The target was a protein designated "Conserved protein".

Target sequence: MKDIKVWLTEKQLKRTAEILKERGYDVFLVENREEAKNIVLKLIPENATVGIGGSITIREIGVIEELEKRGNKVIHHWKEGLSPEEDLEIRRQELISDVFLSSVNALTFSGEIVNMEAIGNRVAAQIFGPKKVIVVVGRNKLVINLETAIWRIKNVVTPLNARRLRLELPCAEEGYCVDCNHPKRICRITTILEAPPARTPFTVILVNEDLGF

Starting minibinder sequence: EDKREIKNLSISAESKKGNRLRGHFAIIFINGKVVFMEVDVAVNNYDEEVEEAFEEAIEDAVEDEELAELMKEAAMEELEELLELFYEEYLADQ

Folding the sequences together gives this model.
């Protein structure tokens, strides 16, 4: 089952890549995180400022260190010792970077990009602000349709993130969504991109490897 | 001309101990035959009884026995992967 599932997912990745191109995205389909890292480094000019939305995927491909090493100004909030006010200001600065680099929560077979977020900087930057957006999407983010995307994000991704972040939320305790209205809920904003924003170059790097949740 | 249909199904089960397992299935049919299936599962506490109850819930919800067997196989593989993630997160926190 696992080997057949991987083979079927690879076929659908190729089909979805074509659909994304038809929707107006610049699309790259690569085999692994090392190739994804190399494409990202190629697409980002050496003099560009780079905003990075919180993303396990972006950290897993190891590109942040390479961008800093070659001299890019990298704006990200995954730093120790930040006050809440400093963290929020850094998140605001991500929105005005030359290039914004992030993952997505789900990508449908028909080319819809779906995100769910608490603070909002990652989804806002994908909508408007940066001069260019690059998203890196592991094959595990590919879902058949919007209904499946929302179910997975609420019942799998959100509880896992809440546990990883040690948040005392009902979904972390239960292991799935219980449709709570907890004051510290992290499922606050859902966005669906049907096409790239009309005046923002938007690149999707599809990776034939699992990345993030 | 090939007729493509997508069906979404949500299945839930609870063991006698009160442990719960939920699954969401998205299935692509071409000319009435399954060609692709995606499943996501969520569990609060795993035990063998909740797994058995979930398999029974699939059998109760799905008349096509071949489809039901495919759904059970896919769900159990996904559950195994989910449990491995919980174990790795536990080790990372130690």
């Amino acid at each position: 089952m696992k080997d057949i599932k991987v083979w079927l997912t690879e076929k659908q990745l190729k089909r979805t890549a074509e659909i994304l191109k038809e929707r107006g995205y610049d699309v790259f389909l690569v085999e692994n995180r090392e190739e994804a890292k190399n494409i990202v480094l190629k697409l980002i000019p050496e003099n560009a400022t780079v905003g990075i939305g919180g993303s396990i995927t972006i950290r897993e491909i190891g590109v942040i260190e390479e961008l800093e090493k070659r001299g890019n100004k990298v704006i990200h909030h995954w730093k120790e010792g930040l006050s809440p006010e400093e963290d929020l200001e850094i998140r605001r600065q991500e929105l005005i970077s030359d290039v914004f680099l992030s993952s997505v929560n789900a990508l449908t077979f028909s080319g819809e990009i779906v995100n769910m977020e608490a603070i909002g900087n990652r989804v806002a930057a994908q909508i408007f602000g940066p001069k260019k957006v690059i998203v890196v999407v592991g094959r595990n983010k590919l879902v058949i349709n919007l209904e499946t995307a929302i179910w997975r994000i609420k019942n799998v991704v959100t509880p896992l993130n809440a546990r990883r972040l040690r948040l005392e939320l009902p979904c972390a305790e239960e292991g799935y969504c219980v449709d709570c209205n907890h004051p510290k809920r992290i499922c606050r904003i859902t966005t669906i991109l049907e096409a790239p924003p009309a005046r923002t170059p938007f690149t999707v790097i599809l990776v034939n490897e699992d990345l993030g949740f | 001309e090939d007729k493509r249909e997508i069906k979404n199904l949500s299945i839930s089960a609870e063991s006698k101990k009160g442990n719960r397992l939920r699954g969401h299935f998205a299935i692509i049919f071409i000319n009435g035959k399954v060609v692709f299936m995606e499943v996501d599962v969520a569990v609060n506490n795993y035990d063998e009884e909740v797994e058995e109850a979930f398999e029974e819930a699939i059998e109760d919800a799905v008349e096509d026995e071949e489809l039901a067997e495919l759904m059970k196989e896919a769900a159990m593989e996904e559950l195994e992967e989910l449990l491995e993630l919980f174990y790795e997160e536990y080790l990372a926190d130690q």

All structures and outcomes described here were computational predictions of the interface and its quality, and none was tested by experiment.

The first variant changed binder Glu77 to Leu and Leu85 to Lys, and it ranked level with the starting design, which remained the incumbent. Both positions lay in the second helix. Leu77 rested against target Met1 as the glutamate had, while Lys85 gave up the contact with target Leu160 at no evident net cost.

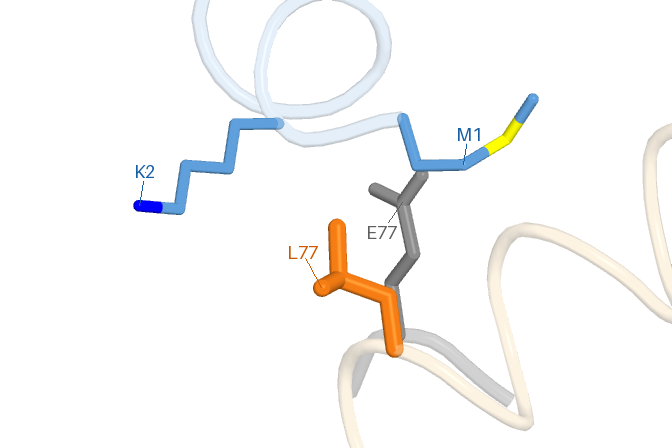
Binder Glu77 to Leu beside target Met1 and Lys2, with the old side chain in gray, the new one in orange and target residues in blue. Each close-up shows one of several predicted models, with close polar atoms joined by dashes; the description keeps to bonds found in a majority of the models.

Mutating binder Asn44 to Tyr was computed to be unfavorable. This loop asparagine had lain against target Glu174, and with tyrosine the binder could not be placed reliably. The site may have suited a compact, neutral amide better than a bulky ring.

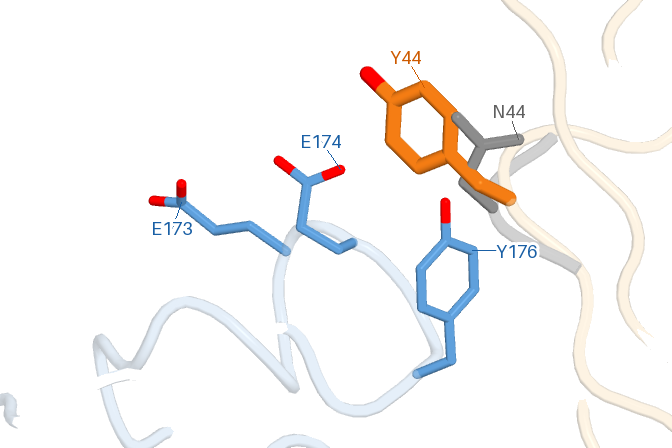
Binder Asn44 to Tyr, with target Glu173, Glu174 and Tyr176.

With binder His24 to Glu and Ile28 to Thr, the modelled interface deteriorated. From the second strand, His24 had contacted target Glu147, Thr148 and Trp151, and Ile28 had met target Phe109 and Ile144. The variant gave no trustworthy binding geometry. Repulsion from Glu147 and lost hydrophobic packing were both plausible causes, but they were not separated.

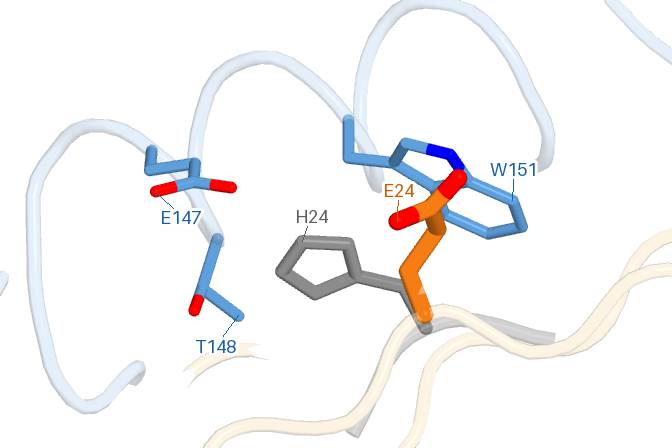
Binder His24 to Glu, superimposed on the incumbent's pose, with target Glu147, Thr148 and Trp151.

A variant carrying binder Asn44 to Asp ranked worse than the incumbent. Its position on the target was uncertain. Because aspartate is nearly the same size as asparagine, the likely difficulty was a negative charge where the neutral amide had touched target Glu174.

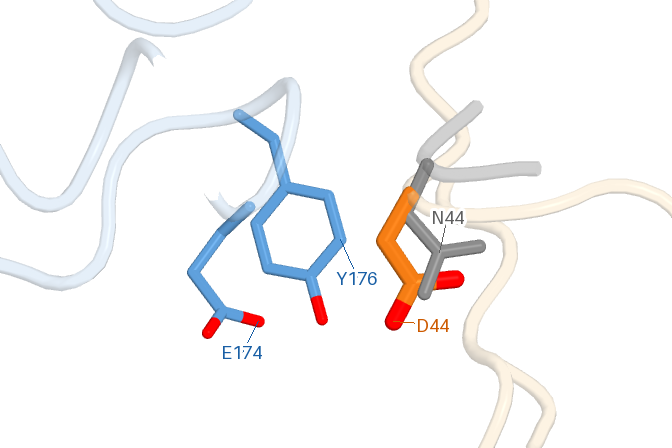
Binder Asn44 to Asp, near target Glu174 and Tyr176.

Binder Glu38 to Gln, combined with Ala74 to Val, was predicted to improve binding, and the variant became the incumbent. In the third strand, Gln38 kept the contact with target Val143 and the hydrogen bond to the Ile144 backbone, and added one to the Leu142 backbone. An amide can donate as well as accept hydrogen bonds, which may have suited this stretch of main chain. Binder position 74 made no consistent target contact with either side chain, although a contribution from it could not be excluded.

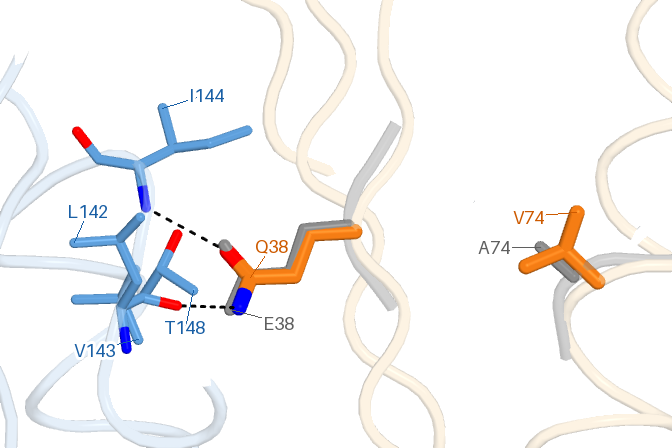
Binder Glu38 to Gln and Ala74 to Val, with target Leu142, Val143, Ile144 and Thr148.

For binder Gln38 to Trp with Asp40 to Ser, the predicted effect was strongly negative. No dependable model of the complex emerged. The mutations removed both the amide that bonded to the target backbone and the carboxylate that paired with target Arg152 beside Trp151. Either loss, or crowding by the new indole, could have been responsible.

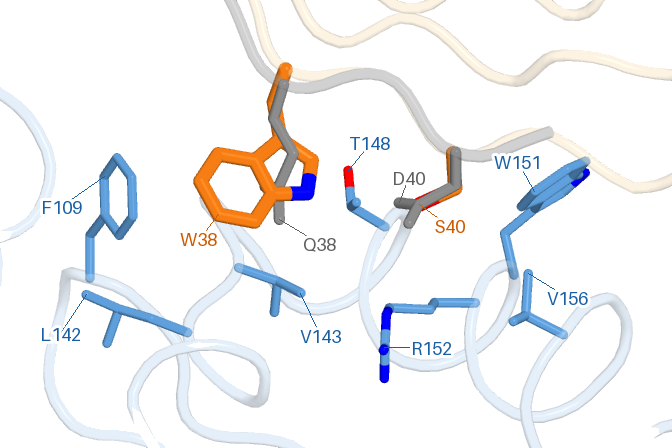
Binder Gln38 to Trp and Asp40 to Ser, among target Phe109, Leu142, Val143, Thr148, Trp151, Arg152 and Val156.

Changing binder Val35 to Arg and Asp93 to Tyr left the ranking essentially unchanged, and the incumbent was kept. Val35 had only grazed target Leu8, and the arginine found no lasting partner. Near the binder's C terminus, Tyr93 lay against target Arg166 in place of a salt bridge, suggesting that this charge pair was replaceable.

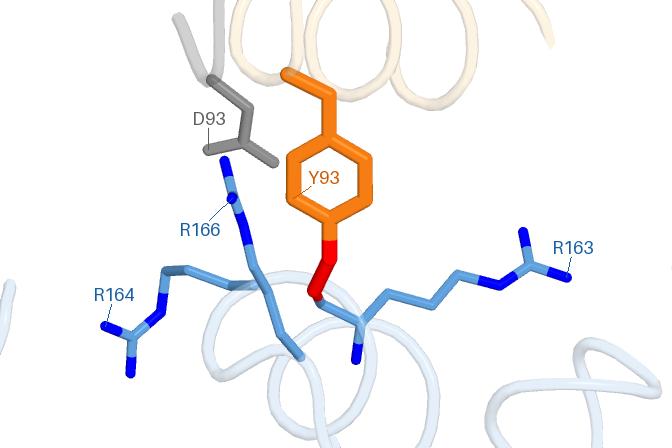
Binder Asp93 to Tyr, with target Arg163, Arg164 and Arg166.

The mutation of binder Val43 to Ile was computed to be neutral and was not retained. Valine had brushed target Arg163, Glu174 and Gly175, and isoleucine was similarly marginal against Glu174, Gly175 and Tyr176. The extra carbon apparently found little to pack against.

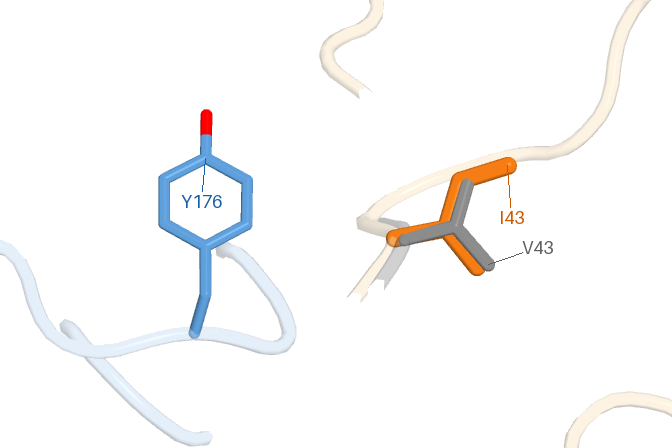
Binder Val43 to Ile, near target Tyr176.

On mutation of binder Arg22 to Leu, the modelled interface improved, giving a new incumbent. This second-strand position stayed against target Trp151 and Tyr176, although its hydrogen bond to the target Cys177 backbone disappeared. A compact hydrocarbon side chain probably suited the two aromatic rings better than a flexible, charged one that is costly to remove from water.

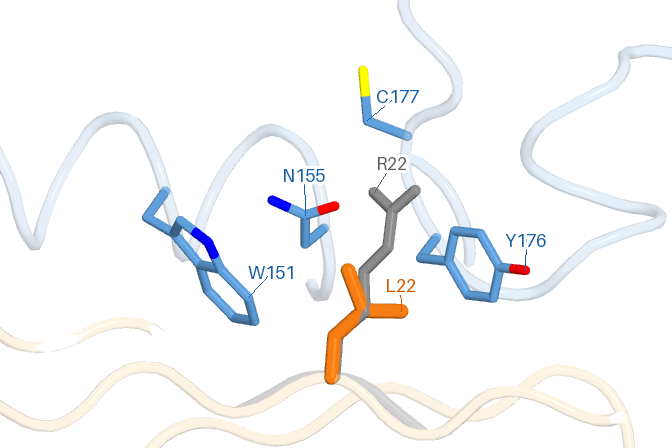
Binder Arg22 to Leu, with target Trp151, Asn155, Tyr176 and Cys177.

Together, binder Val35 to Trp and Val43 to Asn were predicted to impair binding severely. The binder's placement became unreliable. Both valines had made only glancing contacts, Val35 with target Leu8 and Val43 with target Glu174, Gly175 and Tyr176, so those contacts did not explain the size of the effect. Valine favors extended structure, and the binder's third strand may have been disturbed.

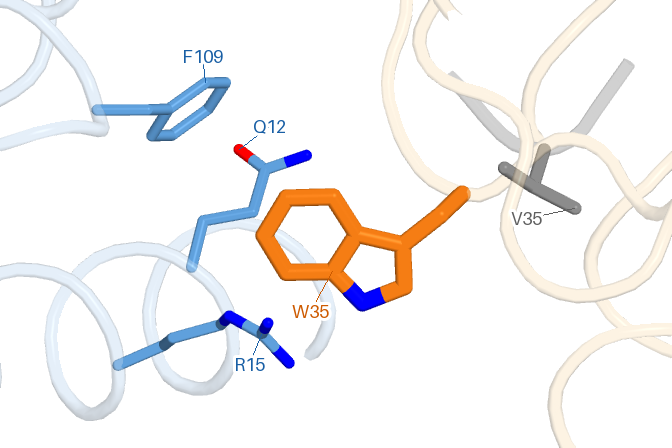
Binder Val35 to Trp, with target Gln12, Arg15 and Phe109.

The variant pairing binder Phe36 to Met with Asp93 to Ser ranked better and replaced the incumbent. In the third strand, Phe36 had contacted target Leu8, Phe109 and Ile144. Met36 instead lay against target Trp7 and Phe109, while binder Gln38 gained packing against target Ile144. Ser93 lost the salt bridge and scarcely reached target Arg166. The flexible methionine may have fitted this hydrophobic patch more comfortably, but neither mutation was tested alone.

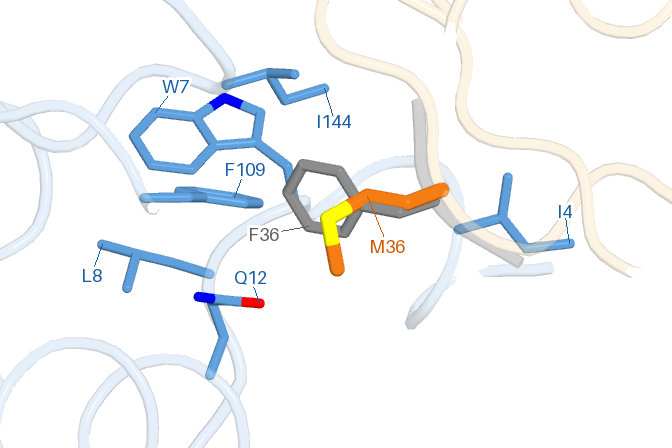
Binder Phe36 to Met, among target Ile4, Trp7, Leu8, Gln12, Phe109 and Ile144.

Binder Ala26 to Met was computed to be highly unfavorable. The second-strand alanine had sat against target Ile144 and Thr148, whereas methionine kept only Ile144. Binder His24 gained a hydrogen bond to target Thr148, but binder Asn8 lost its bond to target Asn145, and both lost contact with target Glu147. The longer side chain probably wedged apart a closely fitted region.

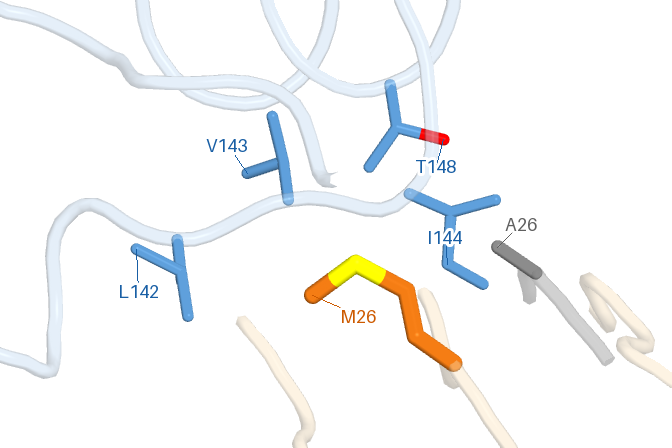
Binder Ala26 to Met, with target Leu142, Val143, Ile144 and Thr148.

Introducing binder Val41 to Ala and Leu70 to Phe had a negative predicted effect. Position 41 remained at the fringe of target Trp151 and Val156, and position 70 lost faint contacts with target Met1 and Ile4. These small differences did not account for the result, which may have reflected packing within the binder.

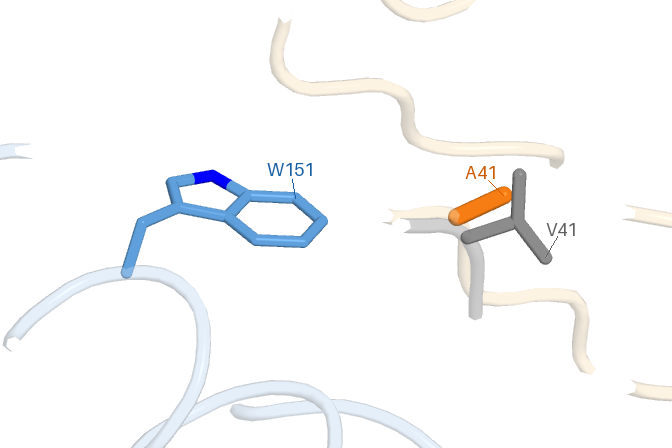
Binder Val41 to Ala, near target Trp151.

After the change of binder Ala42 to Leu, the modelled interface deteriorated sharply. The third-strand alanine had fitted against target Asn155 and Tyr176. Leucine met target Trp151, Asn155 and Val156, and the binder shifted. Although binder Arg20 gained a hydrogen bond to target Tyr176, binder Leu22, His24 and Asp40 lost packing against target Trp151, Glu147 and Arg152, respectively. The original arrangement seemingly had no room for leucine.

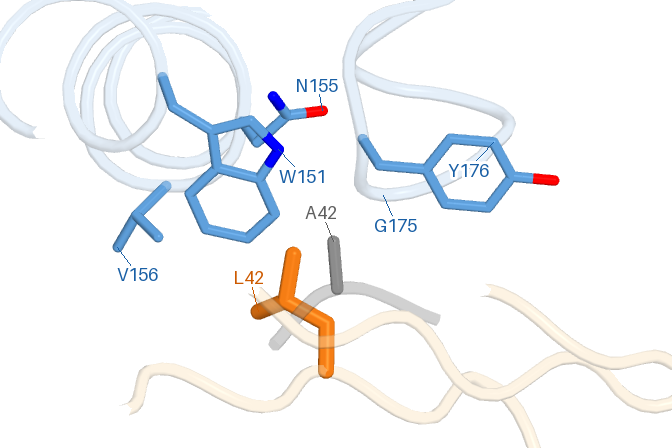
Binder Ala42 to Leu, with target Trp151, Asn155, Val156, Gly175 and Tyr176.

The variant with binder Asn8 to Tyr ranked far worse. From the first strand, asparagine had hydrogen-bonded to target Asn145 and Thr148 and touched Glu147, whereas tyrosine engaged only Asn145. Binder Ile6 also parted from target Ile144, binder His24 from target Glu147, and binder Gln38 from the target Leu142 backbone. The ring was probably too large for this polar site.

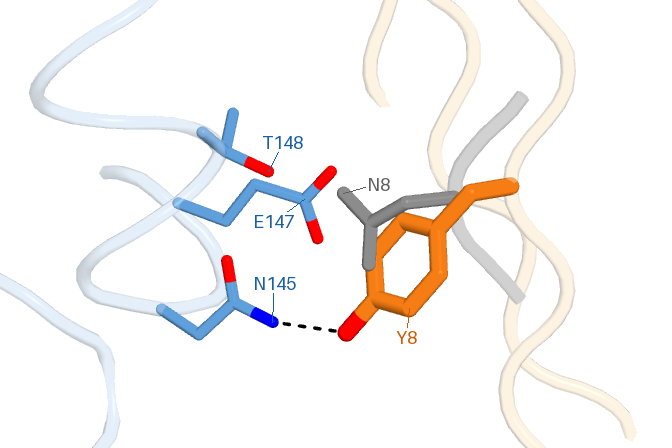
Binder Asn8 to Tyr, with target Asn145, Glu147 and Thr148.

Combining binder Asn44 to Met with Ser93 to Asn was predicted to impair binding. In the incumbent, Asn44 lay against target Glu174 and Tyr176 and shared a main-chain hydrogen bond with Glu174. Met44 contacted target Arg163, Glu173, Glu174 and Gly175 without that bond, and binder Phe86 lost contact with target Leu160. Position 93 still only skimmed target Arg166. The loop mutation was thus the likelier cause, in line with the other replacements of Asn44, though it was not isolated.

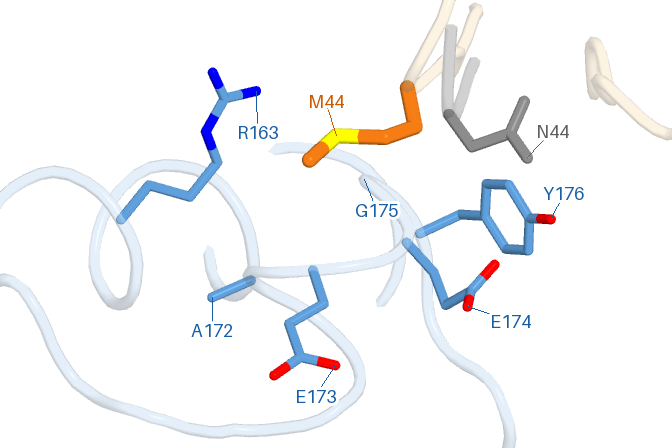
Binder Asn44 to Met, with target Arg163, Ala172, Glu173, Glu174, Gly175 and Tyr176.

The best design overall carried Arg22 to Leu, Phe36 to Met, Glu38 to Gln, Ala74 to Val and Asp93 to Ser. It ranked far better than the starting design, and its interface was predicted with confidence.

Final minibinder sequence: EDKREIKNLSISAESKKGNRLLGHFAIIFINGKVVMMQVDVAVNNYDEEVEEAFEEAIEDAVEDEELAELMKEVAMEELEELLELFYEEYLASQ

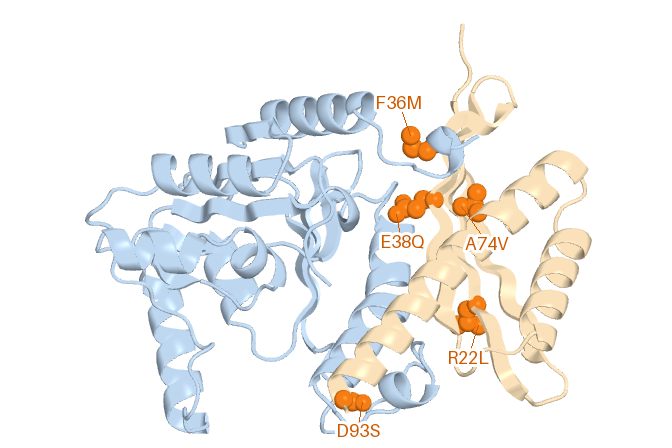
The whole final complex, with the target in pale blue, the binder in pale orange and side chains that differ from the start as orange spheres.

The predictions favored a binder whose strands presented hydrophobic side chains to the target's aromatic patches: Leu22 against target Trp151 and Tyr176, Ile28 against target Phe109 and Ile144, and Met36 against target Trp7 and Phe109. They also favored well-matched polar groups, with binder Asn8 bonding to target Asn145 and Thr148, Gln38 to the target Leu142 and Ile144 backbone, and Asp40 to target Arg152. Binder His24 covered target Glu147, Thr148 and Trp151, and binder Asn44 sat beside target Glu174. Of the retained mutations, only Arg22 to Leu was assessed alone, and the evidence for binder positions 24, 28, 36, 38 and 40 came from paired mutations.

The models argued for keeping alanine at binder positions 26 and 42 and a compact amide at position 8, since added bulk there cost contacts elsewhere. They also disfavored larger or acidic residues at position 44, and showed that residues with little target contact were not always safe to change. Positions 77, 85 and 93 of the binder's second helix appeared more tolerant.